Side-chain swaps in a minibinder against a response regulator

The target is a two-component response regulator from Rhodobacterales, or possibly one domain of it. The site considered here combines a helix, which mixes acidic and hydrophobic side chains, with a largely nonpolar loop near the C-terminus.

Target sequence: MKILFVDNEEDIVSLVEIALEIEDDIDLTTATSGTVGFELIDATEFDGFVFDLMMPEPDGRAMLGRVRGSALNRDKPVIMCTAKAEASAADDLRRAGATAVIAKPFDPLSFATTIRQLIKAA

Starting minibinder, 94 residues: MSVEEIREAIIEAADELIREYAGKDGSFESKRKGDNVRYEVGLTDEERDRIVEKLAEEFPDFKLTPFKFPEGLVIIMRNKKNPKEKLTKLFIRQ

Folding the sequences together gives this model.
Amino acid sequence: MKILFVDNEEDIVSLVEIALEIEDDIDLTTATSGTVGFELIDATEFDGFVFDLMMPEPDGRAMLGRVRGSALNRDKPVIMCTAKAEASAADDLRRAGATAVIAKPFDPLSFATTIRQLIKAA
Amino acid sequence: MSVEEIREAIIEAADELIREYAGKDGSFESKRKGDNVRYEVGLTDEERDRIVEKLAEEFPDFKLTPFKFPEGLVIIMRNKKNPKEKLTKLFIRQ
Repeated sequence: MKILFVDNEEDIVSLVEIALEIEDDIDLTTATSGTVGFELIDATEFDGFVFDLMMPEPDGRAMLGRVRGSALNRDKPVIMCTAKAEASAADDLRRAGATAVIAKPFDPLSFATTIRQLIKAA
Repeated sequence: MSVEEIREAIIEAADELIREYAGKDGSFESKRKGDNVRYEVGLTDEERDRIVEKLAEEFPDFKLTPFKFPEGLVIIMRNKKNPKEKLTKLFIRQ
């Protein structure tokens, strides 16, 4: 299962890396900017995407749009990560094409299971 | 010292500290992949806090960022001089 995770906070990326990279069935790619995210979305086919919503532009919403416009990735599941205060935008994100919206902070013990369930259900 | 040599020194220090608290049966499971190490060992919150303190003392050139969870602790270690460089991530699972 090939996953792209993008969040501009290096500590969050590191937390996700230890939660997911040690899982034998997950092939994790990470980025700390939307610019790198765009390059990866354009160049590589993934099984699913996880984007932080609130980032410097290109932000999570821009990356969601990039996935949905991509010939390689347009139908793949996209999970949006957001702080608790931004969760009120979940319906708007789903209308924009998000598969699911999850809150931060996340528990590394359960994160891999959550990602697998959301990617498989899509 | 190379990044790999420093990483091994951090892992050796963590292993020694965990073994000290794991007791006479001293057994714990660990799994390594790249710069990540996951330890399967039942430690108290106080013991996990002590490990963070001891690693911070032993590696003063590194910033330690602990993330505490009900069933474990993740420690992210970064070189203060080059914080974008991935060095070592320790996951102590209860």

All structures and binding effects described here are computed, not measured. Each round alters the parent, meaning the best design so far.

In round 1, for the binder carrying lysine 31 to leucine, predicted association is disfavored relative to the starting design. Neither version can be placed reliably on the target, so contacts cannot explain this first-strand swap, and it is dropped.

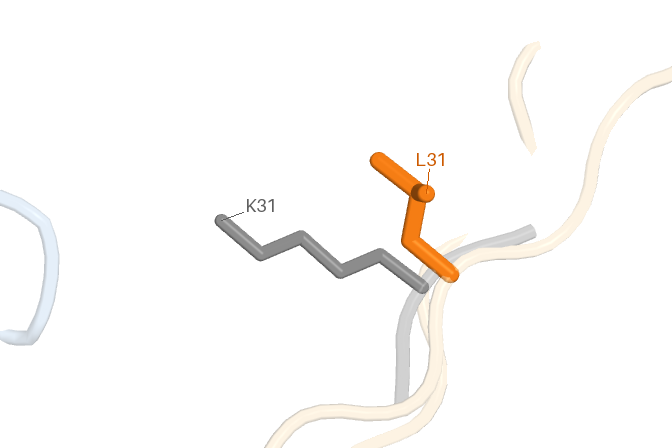
Lysine 31 to leucine, with the old binder laid onto the new pose: old side chains are gray, new ones orange and target residues blue, though none is near enough to draw here. Throughout, dashed lines are the polar contacts of just the one model drawn; only those that persist from model to model count as bonds in the text.

Round 2 tests asparagine 36 to aspartate, valine 74 to methionine and lysine 89 to isoleucine, and predicted binding worsens. The swaps lie on the second, fourth and fifth strands. With the binding mode still unresolved, no cause can be assigned, and the starting design remains the parent.

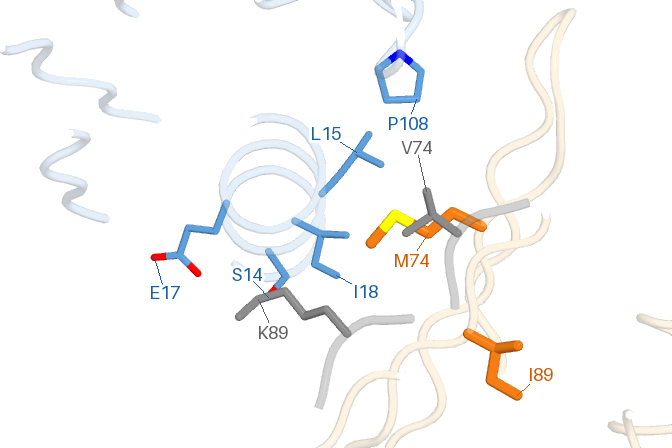
Valine 74 to methionine and lysine 89 to isoleucine, with target Ser14, Leu15, Glu17, Ile18 and Pro108.

If the binder undergoes glycine 72 to serine, as in round 3, its complex is predicted to form far more readily. A well-defined binding mode emerges, with Ser72 on the fourth strand resting against target Leu109. Serine may supply a small packing surface that glycine lacks, or stiffen the strand. This variant becomes the parent.

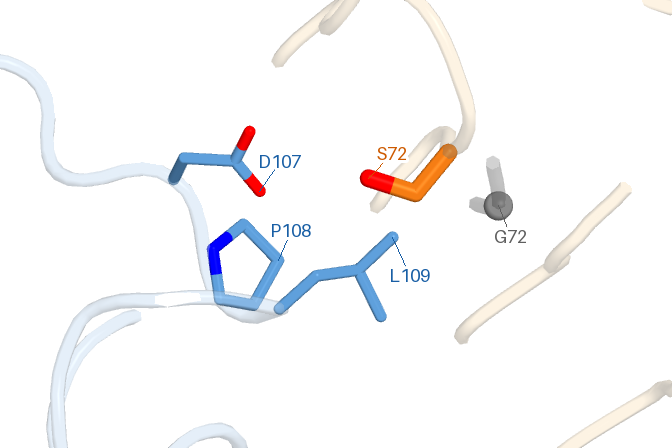
Glycine 72 to serine, with target Asp107, Pro108 and Leu109.

In round 4, the binder with leucine 64 to valine is predicted to underperform the parent. Neither side chain at this third-strand position holds a target contact, so the effect is probably indirect. Binder Asn36 and Arg38 stop packing against target Glu21, and Arg38 loses a hydrogen bond to the target's Ile18 backbone. New contacts from binder Lys33 and Lys86 apparently do not compensate, and leucine stays.

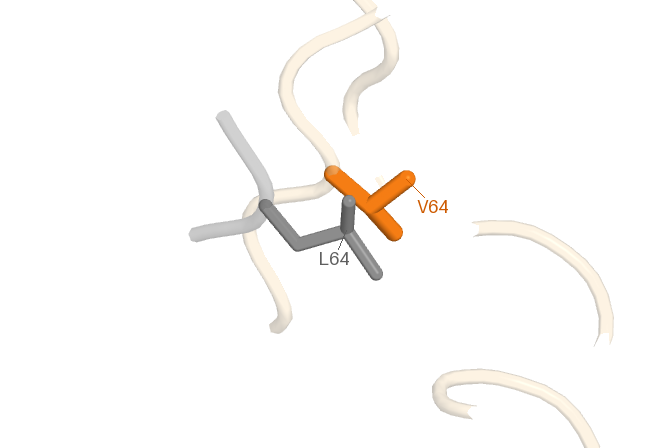
Leucine 64 to valine, with no target residue near enough to draw.

Predicted affinity for the round 5 variant, asparagine 36 to methionine, phenylalanine 67 to asparagine and lysine 89 to valine, goes down sharply. In the parent, Asn36 hydrogen-bonds to target Glu21, Lys89 pairs with target Glu17, and third-strand Phe67 lies against target Asp11, Ile12, Leu15 and Pro105. The variant has no dependable placement and is discarded. Losing the ring or either polar interaction could be responsible.

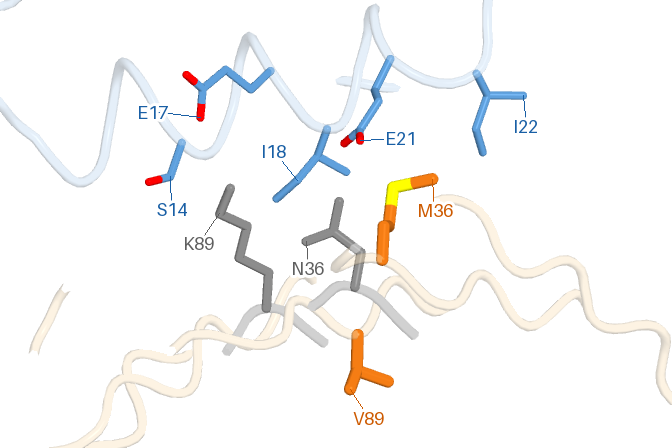
Asparagine 36 to methionine and lysine 89 to valine, with target Ser14, Glu17, Ile18 and Glu21.

Swapping phenylalanine 91 to alanine in round 6 is expected to leave a weaker binder. This fifth-strand ring spans target Ile18, Pro108 and Leu109, whereas alanine reaches only Ile18. Uncovering the nonpolar loop is a plausible cost, as is binder Asp35 moving near the like-charged target Glu21. The parent stands.

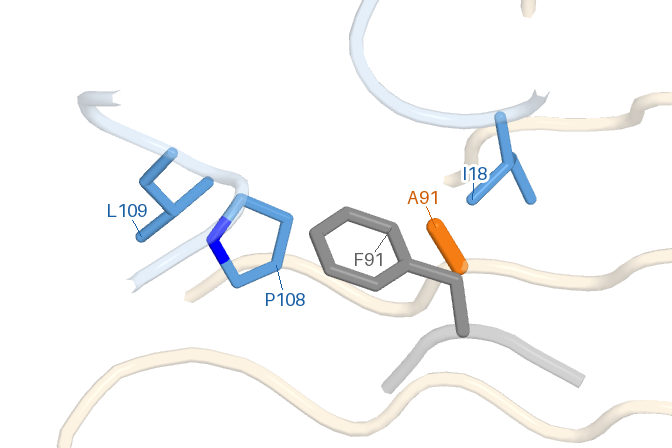
Phenylalanine 91 to alanine, with target Ile18, Pro108 and Leu109.

For the binder carrying leucine 87 to histidine in round 7, modelled association is less favorable than the parent's. On the fifth strand, leucine only grazes target Ser14, while histidine hydrogen-bonds to it and meets target Glu10. Binder Asn36 and Arg38, however, lose contacts farther along the target helix, which may outweigh the local gain. The swap is dropped.

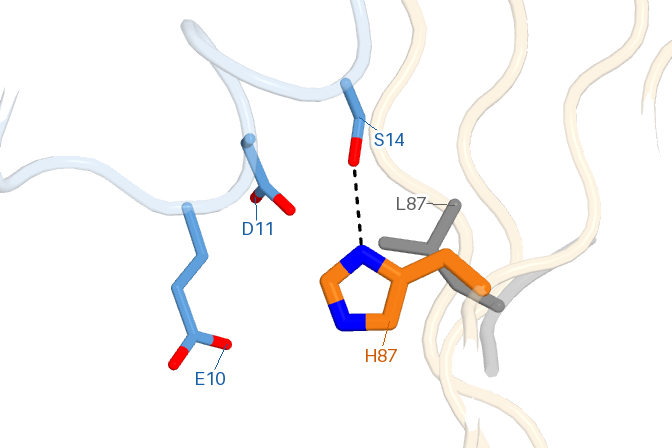
Leucine 87 to histidine, with target Glu10, Asp11 and Ser14.

Round 8 brings phenylalanine 67 to aspartate, arginine 78 to methionine and lysine 89 to arginine, and computed binding worsens greatly. The parent's fourth-strand Arg78 forms salt bridges with target Glu10 and Asp11, which methionine cannot do. Aspartate would also replace the ring with a negative charge beside target Asp11. Either could explain why the variant finds no settled position, and it is set aside.

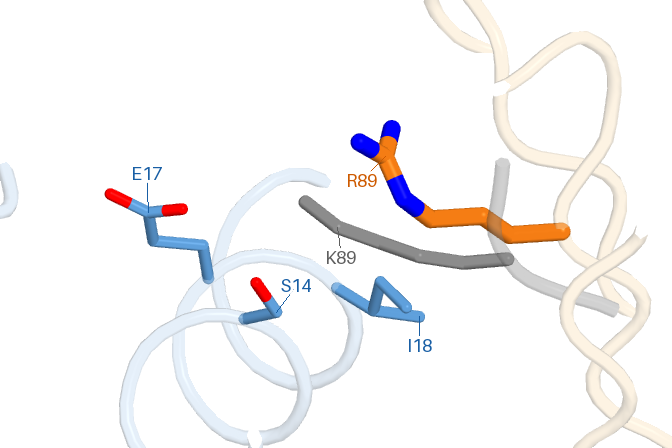
Lysine 89 to arginine, with target Ser14, Glu17 and Ile18.

With phenylalanine 67 to arginine, arginine 78 to threonine and lysine 89 to leucine in round 9, the complex is predicted to form far less readily. The ring and the salt bridges to target Glu10, Asp11 and Glu17 are removed together, and the binding mode becomes uncertain. Their separate costs cannot be distinguished, and the parent is retained.

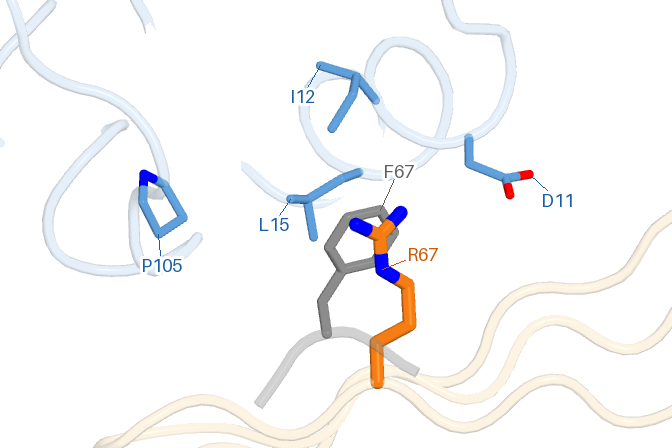
Phenylalanine 67 to arginine, with target Asp11, Ile12, Leu15 and Pro105.

The round 10 binder, with isoleucine 76 to tryptophan, arginine 78 to lysine and leucine 87 to lysine, falls far short of the parent in predicted binding. Fourth-strand Ile76 fits against target Asp11 and Ser14, where tryptophan may be too bulky. Lysine at 78 keeps the charge but lacks arginine's broad hydrogen-bonding group. The variant docks in no clear way and is dropped.

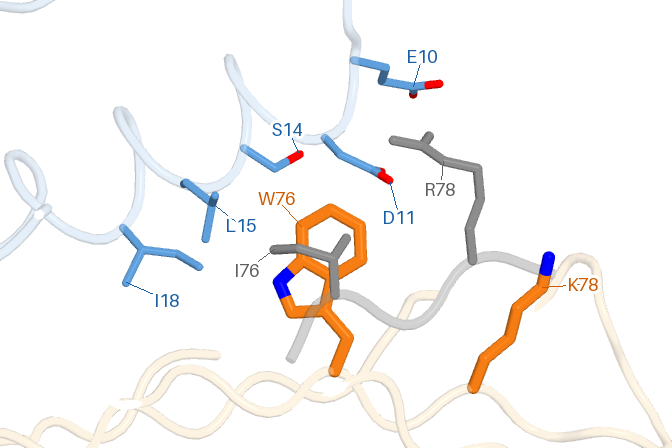
Isoleucine 76 to tryptophan and arginine 78 to lysine, with target Glu10, Asp11 and Ser14.

In round 11, predicted affinity for the variant with proline 83 to asparagine and phenylalanine 91 to isoleucine goes down. Binder loop residue 83 just brushes target Glu10 either way. Ile91, like the earlier alanine, keeps target Ile18 but misses Pro108 and Leu109, suggesting that this parent needs reach here as well as hydrophobicity. Neither swap is kept.

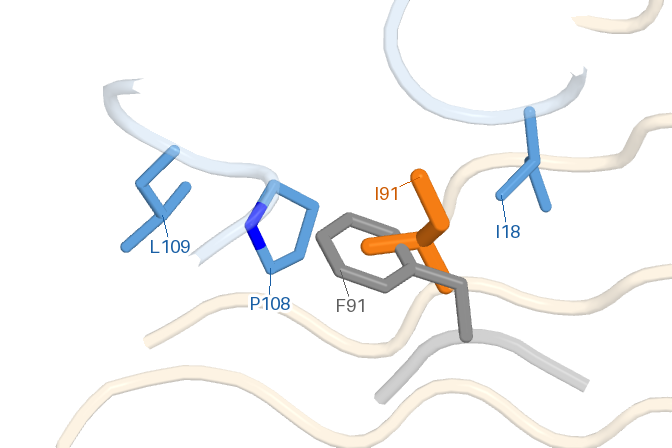
Phenylalanine 91 to isoleucine, with target Ile18, Pro108 and Leu109.

Swapping glutamate 40 to tryptophan, isoleucine 76 to valine and isoleucine 92 to serine in round 12 is predicted to give a much stronger binder. Second-strand position 40 has no lasting target contact before or after, and Val76 retains target Asp11 and Ser14. Ser92, on the fifth strand, newly meets target Leu109.

That strand appears to reseat: binder Thr88 and Leu90 take up target Ile18 as Phe91 leaves it, and binder Lys89 leaves target Ser14. Binder Lys86 gains a salt bridge to target Glu17, while binder Arg38 loses its bridge to target Glu21. No single swap can be credited, and all three enter the new parent.

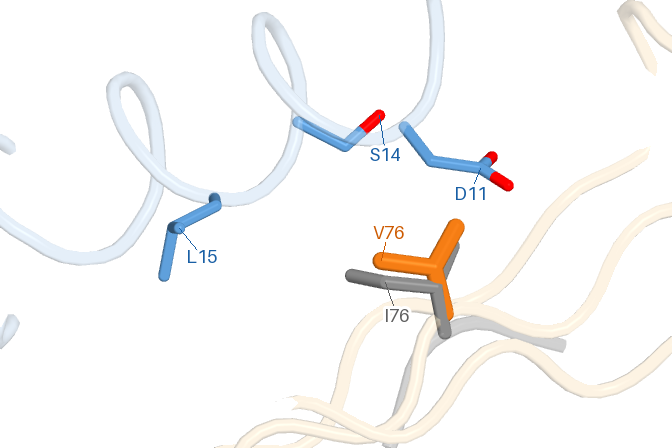
Isoleucine 76 to valine, with target Asp11, Ser14 and Leu15.

For the binder carrying serine 27 to glycine and asparagine 36 to serine in round 13, predicted association is strongly disfavored. Asn36 lies against target Ile18 and hydrogen-bonds to target Glu21, which serine may be too short to reach. Ser27 holds no target contact, though glycine could loosen its loop. The variant lacks a reliable placement and is discarded.

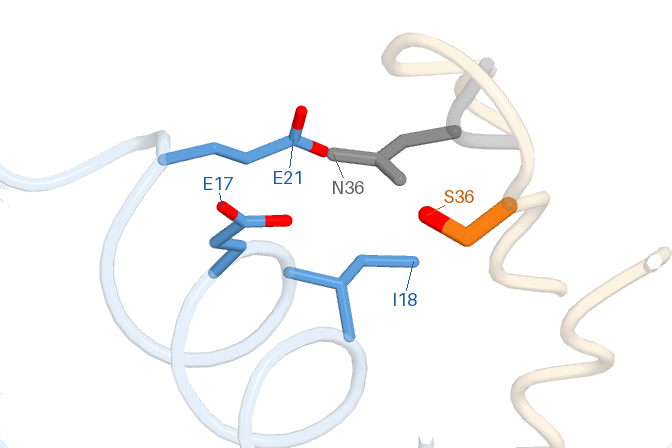
Asparagine 36 to serine, laid onto the earlier design's pose, with target Glu17, Ile18 and Glu21.

Round 14 examines lysine 33 to glycine, phenylalanine 67 to leucine and leucine 90 to tyrosine, and modelled binding worsens markedly. First-strand Lys33 only skims target Glu21, but glycine may weaken the sheet. Leucine may underfill the space left by Phe67, and tyrosine may crowd target Ile18 and Pro108. No defined complex is available to test these ideas, and the parent stays.

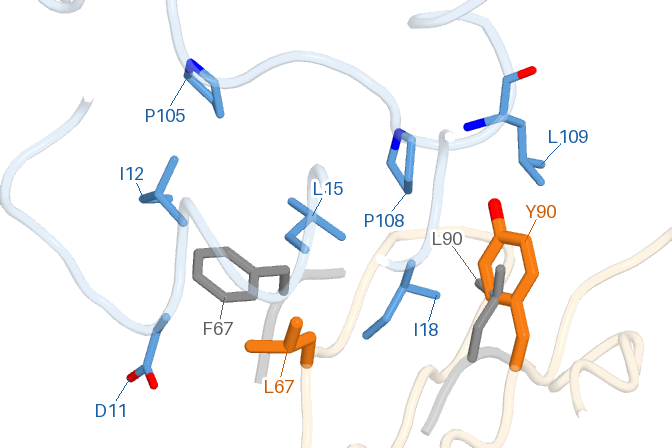
Phenylalanine 67 to leucine and leucine 90 to tyrosine, with target Ile12, Leu15, Ile18, Pro105 and Pro108.

If the binder undergoes threonine 65 to serine, serine 72 to asparagine and arginine 78 to methionine, as in round 15, its complex is expected to form much less readily. In the parent, third-strand Thr65 hydrogen-bonds to target Asp11, and Ser72 meets target Leu109. Arg78 supplements its salt bridges with hydrogen bonds to the target's Ser14 and Glu10 backbone. Disturbing both ends of the interface may explain the unresolved binding mode. None of these swaps is kept.

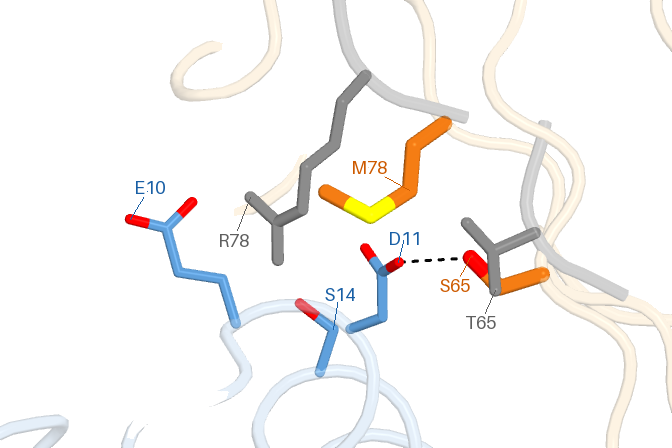
Arginine 78 to methionine and threonine 65 to serine, with target Glu10, Asp11 and Ser14.

In round 16, the binder with arginine 48 to lysine and lysine 89 to alanine is predicted to outbind the parent. Position 48, in the second helix, makes no sustained target contact. Lys89 no longer pairs with target Glu17 in this parent and, like alanine, only grazes target Ile18. The contacts do not explain the gain, and binder Lys86 even loses its salt bridge. Both swaps carry forward.

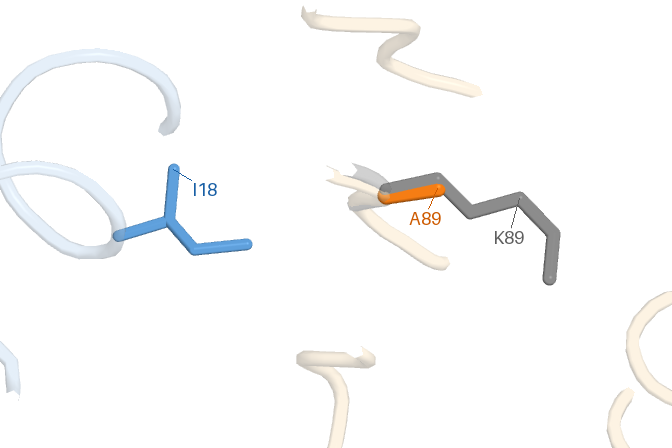
Lysine 89 to alanine, with target Ile18.

Predicted affinity for the round 17 variant, phenylalanine 67 to methionine and valine 76 to tyrosine, drops steeply. Methionine keeps target Asp11 and Leu15 but gives up Ile12 and Pro105. Tyrosine adds a hydrogen bond to target Glu10, yet binder Thr65 loses its hold on target Asp11. Poorer filling at 67 and excess bulk at 76 are both plausible causes, and the parent is retained.

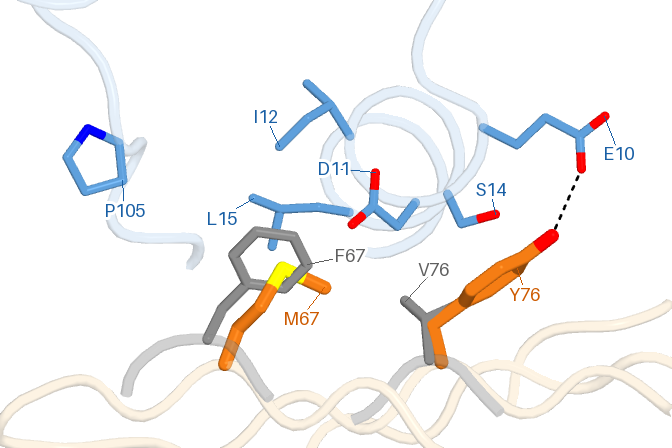
Phenylalanine 67 to methionine and valine 76 to tyrosine, with target Glu10, Asp11, Ile12, Leu15 and Pro105.

Swapping lysine 63 to tyrosine, lysine 86 to glutamate and serine 92 to asparagine in round 18 is expected to leave a weaker binder. Third-strand position 63 stays out of contact, Asn92 still meets target Leu109, and fifth-strand Glu86 gains a hydrogen bond to target Ser14. These contacts offer no clear explanation, though a negative charge near target Glu17 could be unfavorable. The swaps are dropped.

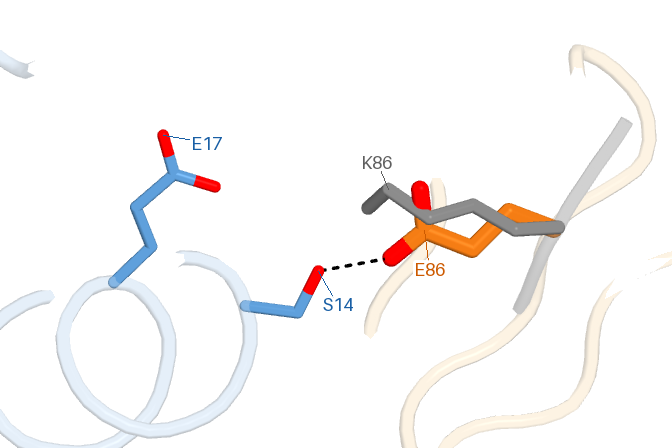
Lysine 86 to glutamate, with target Ser14 and Glu17.

For the binder carrying lysine 33 to asparagine and alanine 89 to glutamate in round 19, predicted association is heavily disfavored. Lys33 now leans on target Glu21, while Ala89 lies at the edge of target Ile18. Both swaps make the binder more negative opposite an acidic helix, so repulsion may be why no clear complex emerges. The parent stands.

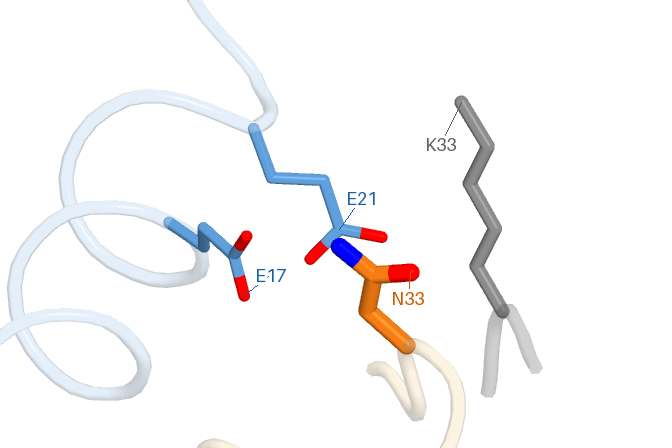
Lysine 33 to asparagine, laid onto the earlier design's pose, with target Glu17 and Glu21.

The best design overall comes from round 16, with a confidently modelled interface and far better predicted binding than the start. It carries glutamate 40 to tryptophan, arginine 48 to lysine, glycine 72 to serine, isoleucine 76 to valine, lysine 89 to alanine and isoleucine 92 to serine.

Final sequence: MSVEEIREAIIEAADELIREYAGKDGSFESKRKGDNVRYWVGLTDEEKDRIVEKLAEEFPDFKLTPFKFPESLVIVMRNKKNPKEKLTALFSRQ

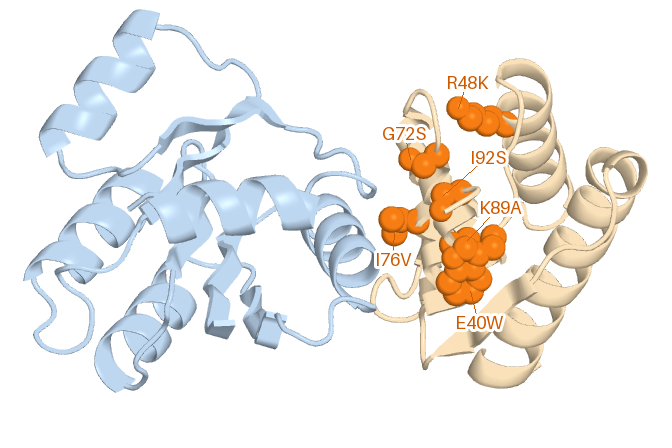
The whole final complex, with the target pale blue, the binder pale orange and side chains that differ from the start as orange spheres.

The predictions favor a binder sheet with a hydrophobic center. Binder Phe67, Phe69, Val74 and Leu90 together cover target Ile12, Leu15, Ile18 and the loop from Pro105 to Pro108. Small side chains suit binder positions 72 and 92 beside target Leu109, although serine 72 is the only gain isolated by a single swap. Along the target helix, the favored design places Arg78 against target Glu10 and Asp11, Thr65 against target Asp11, a compact Val76 near target Ser14, and Asn36 and Lys33 against target Glu21.

The predictions argue against replacing binder Phe67, Arg78 or Asn36, putting large aromatics at 76 or 90, and adding negative charge opposite the acidic helix, though these lessons all come from combined swaps. They also disfavor uncovering target Pro108 and Leu109, or trading established contacts for a new hydrogen bond.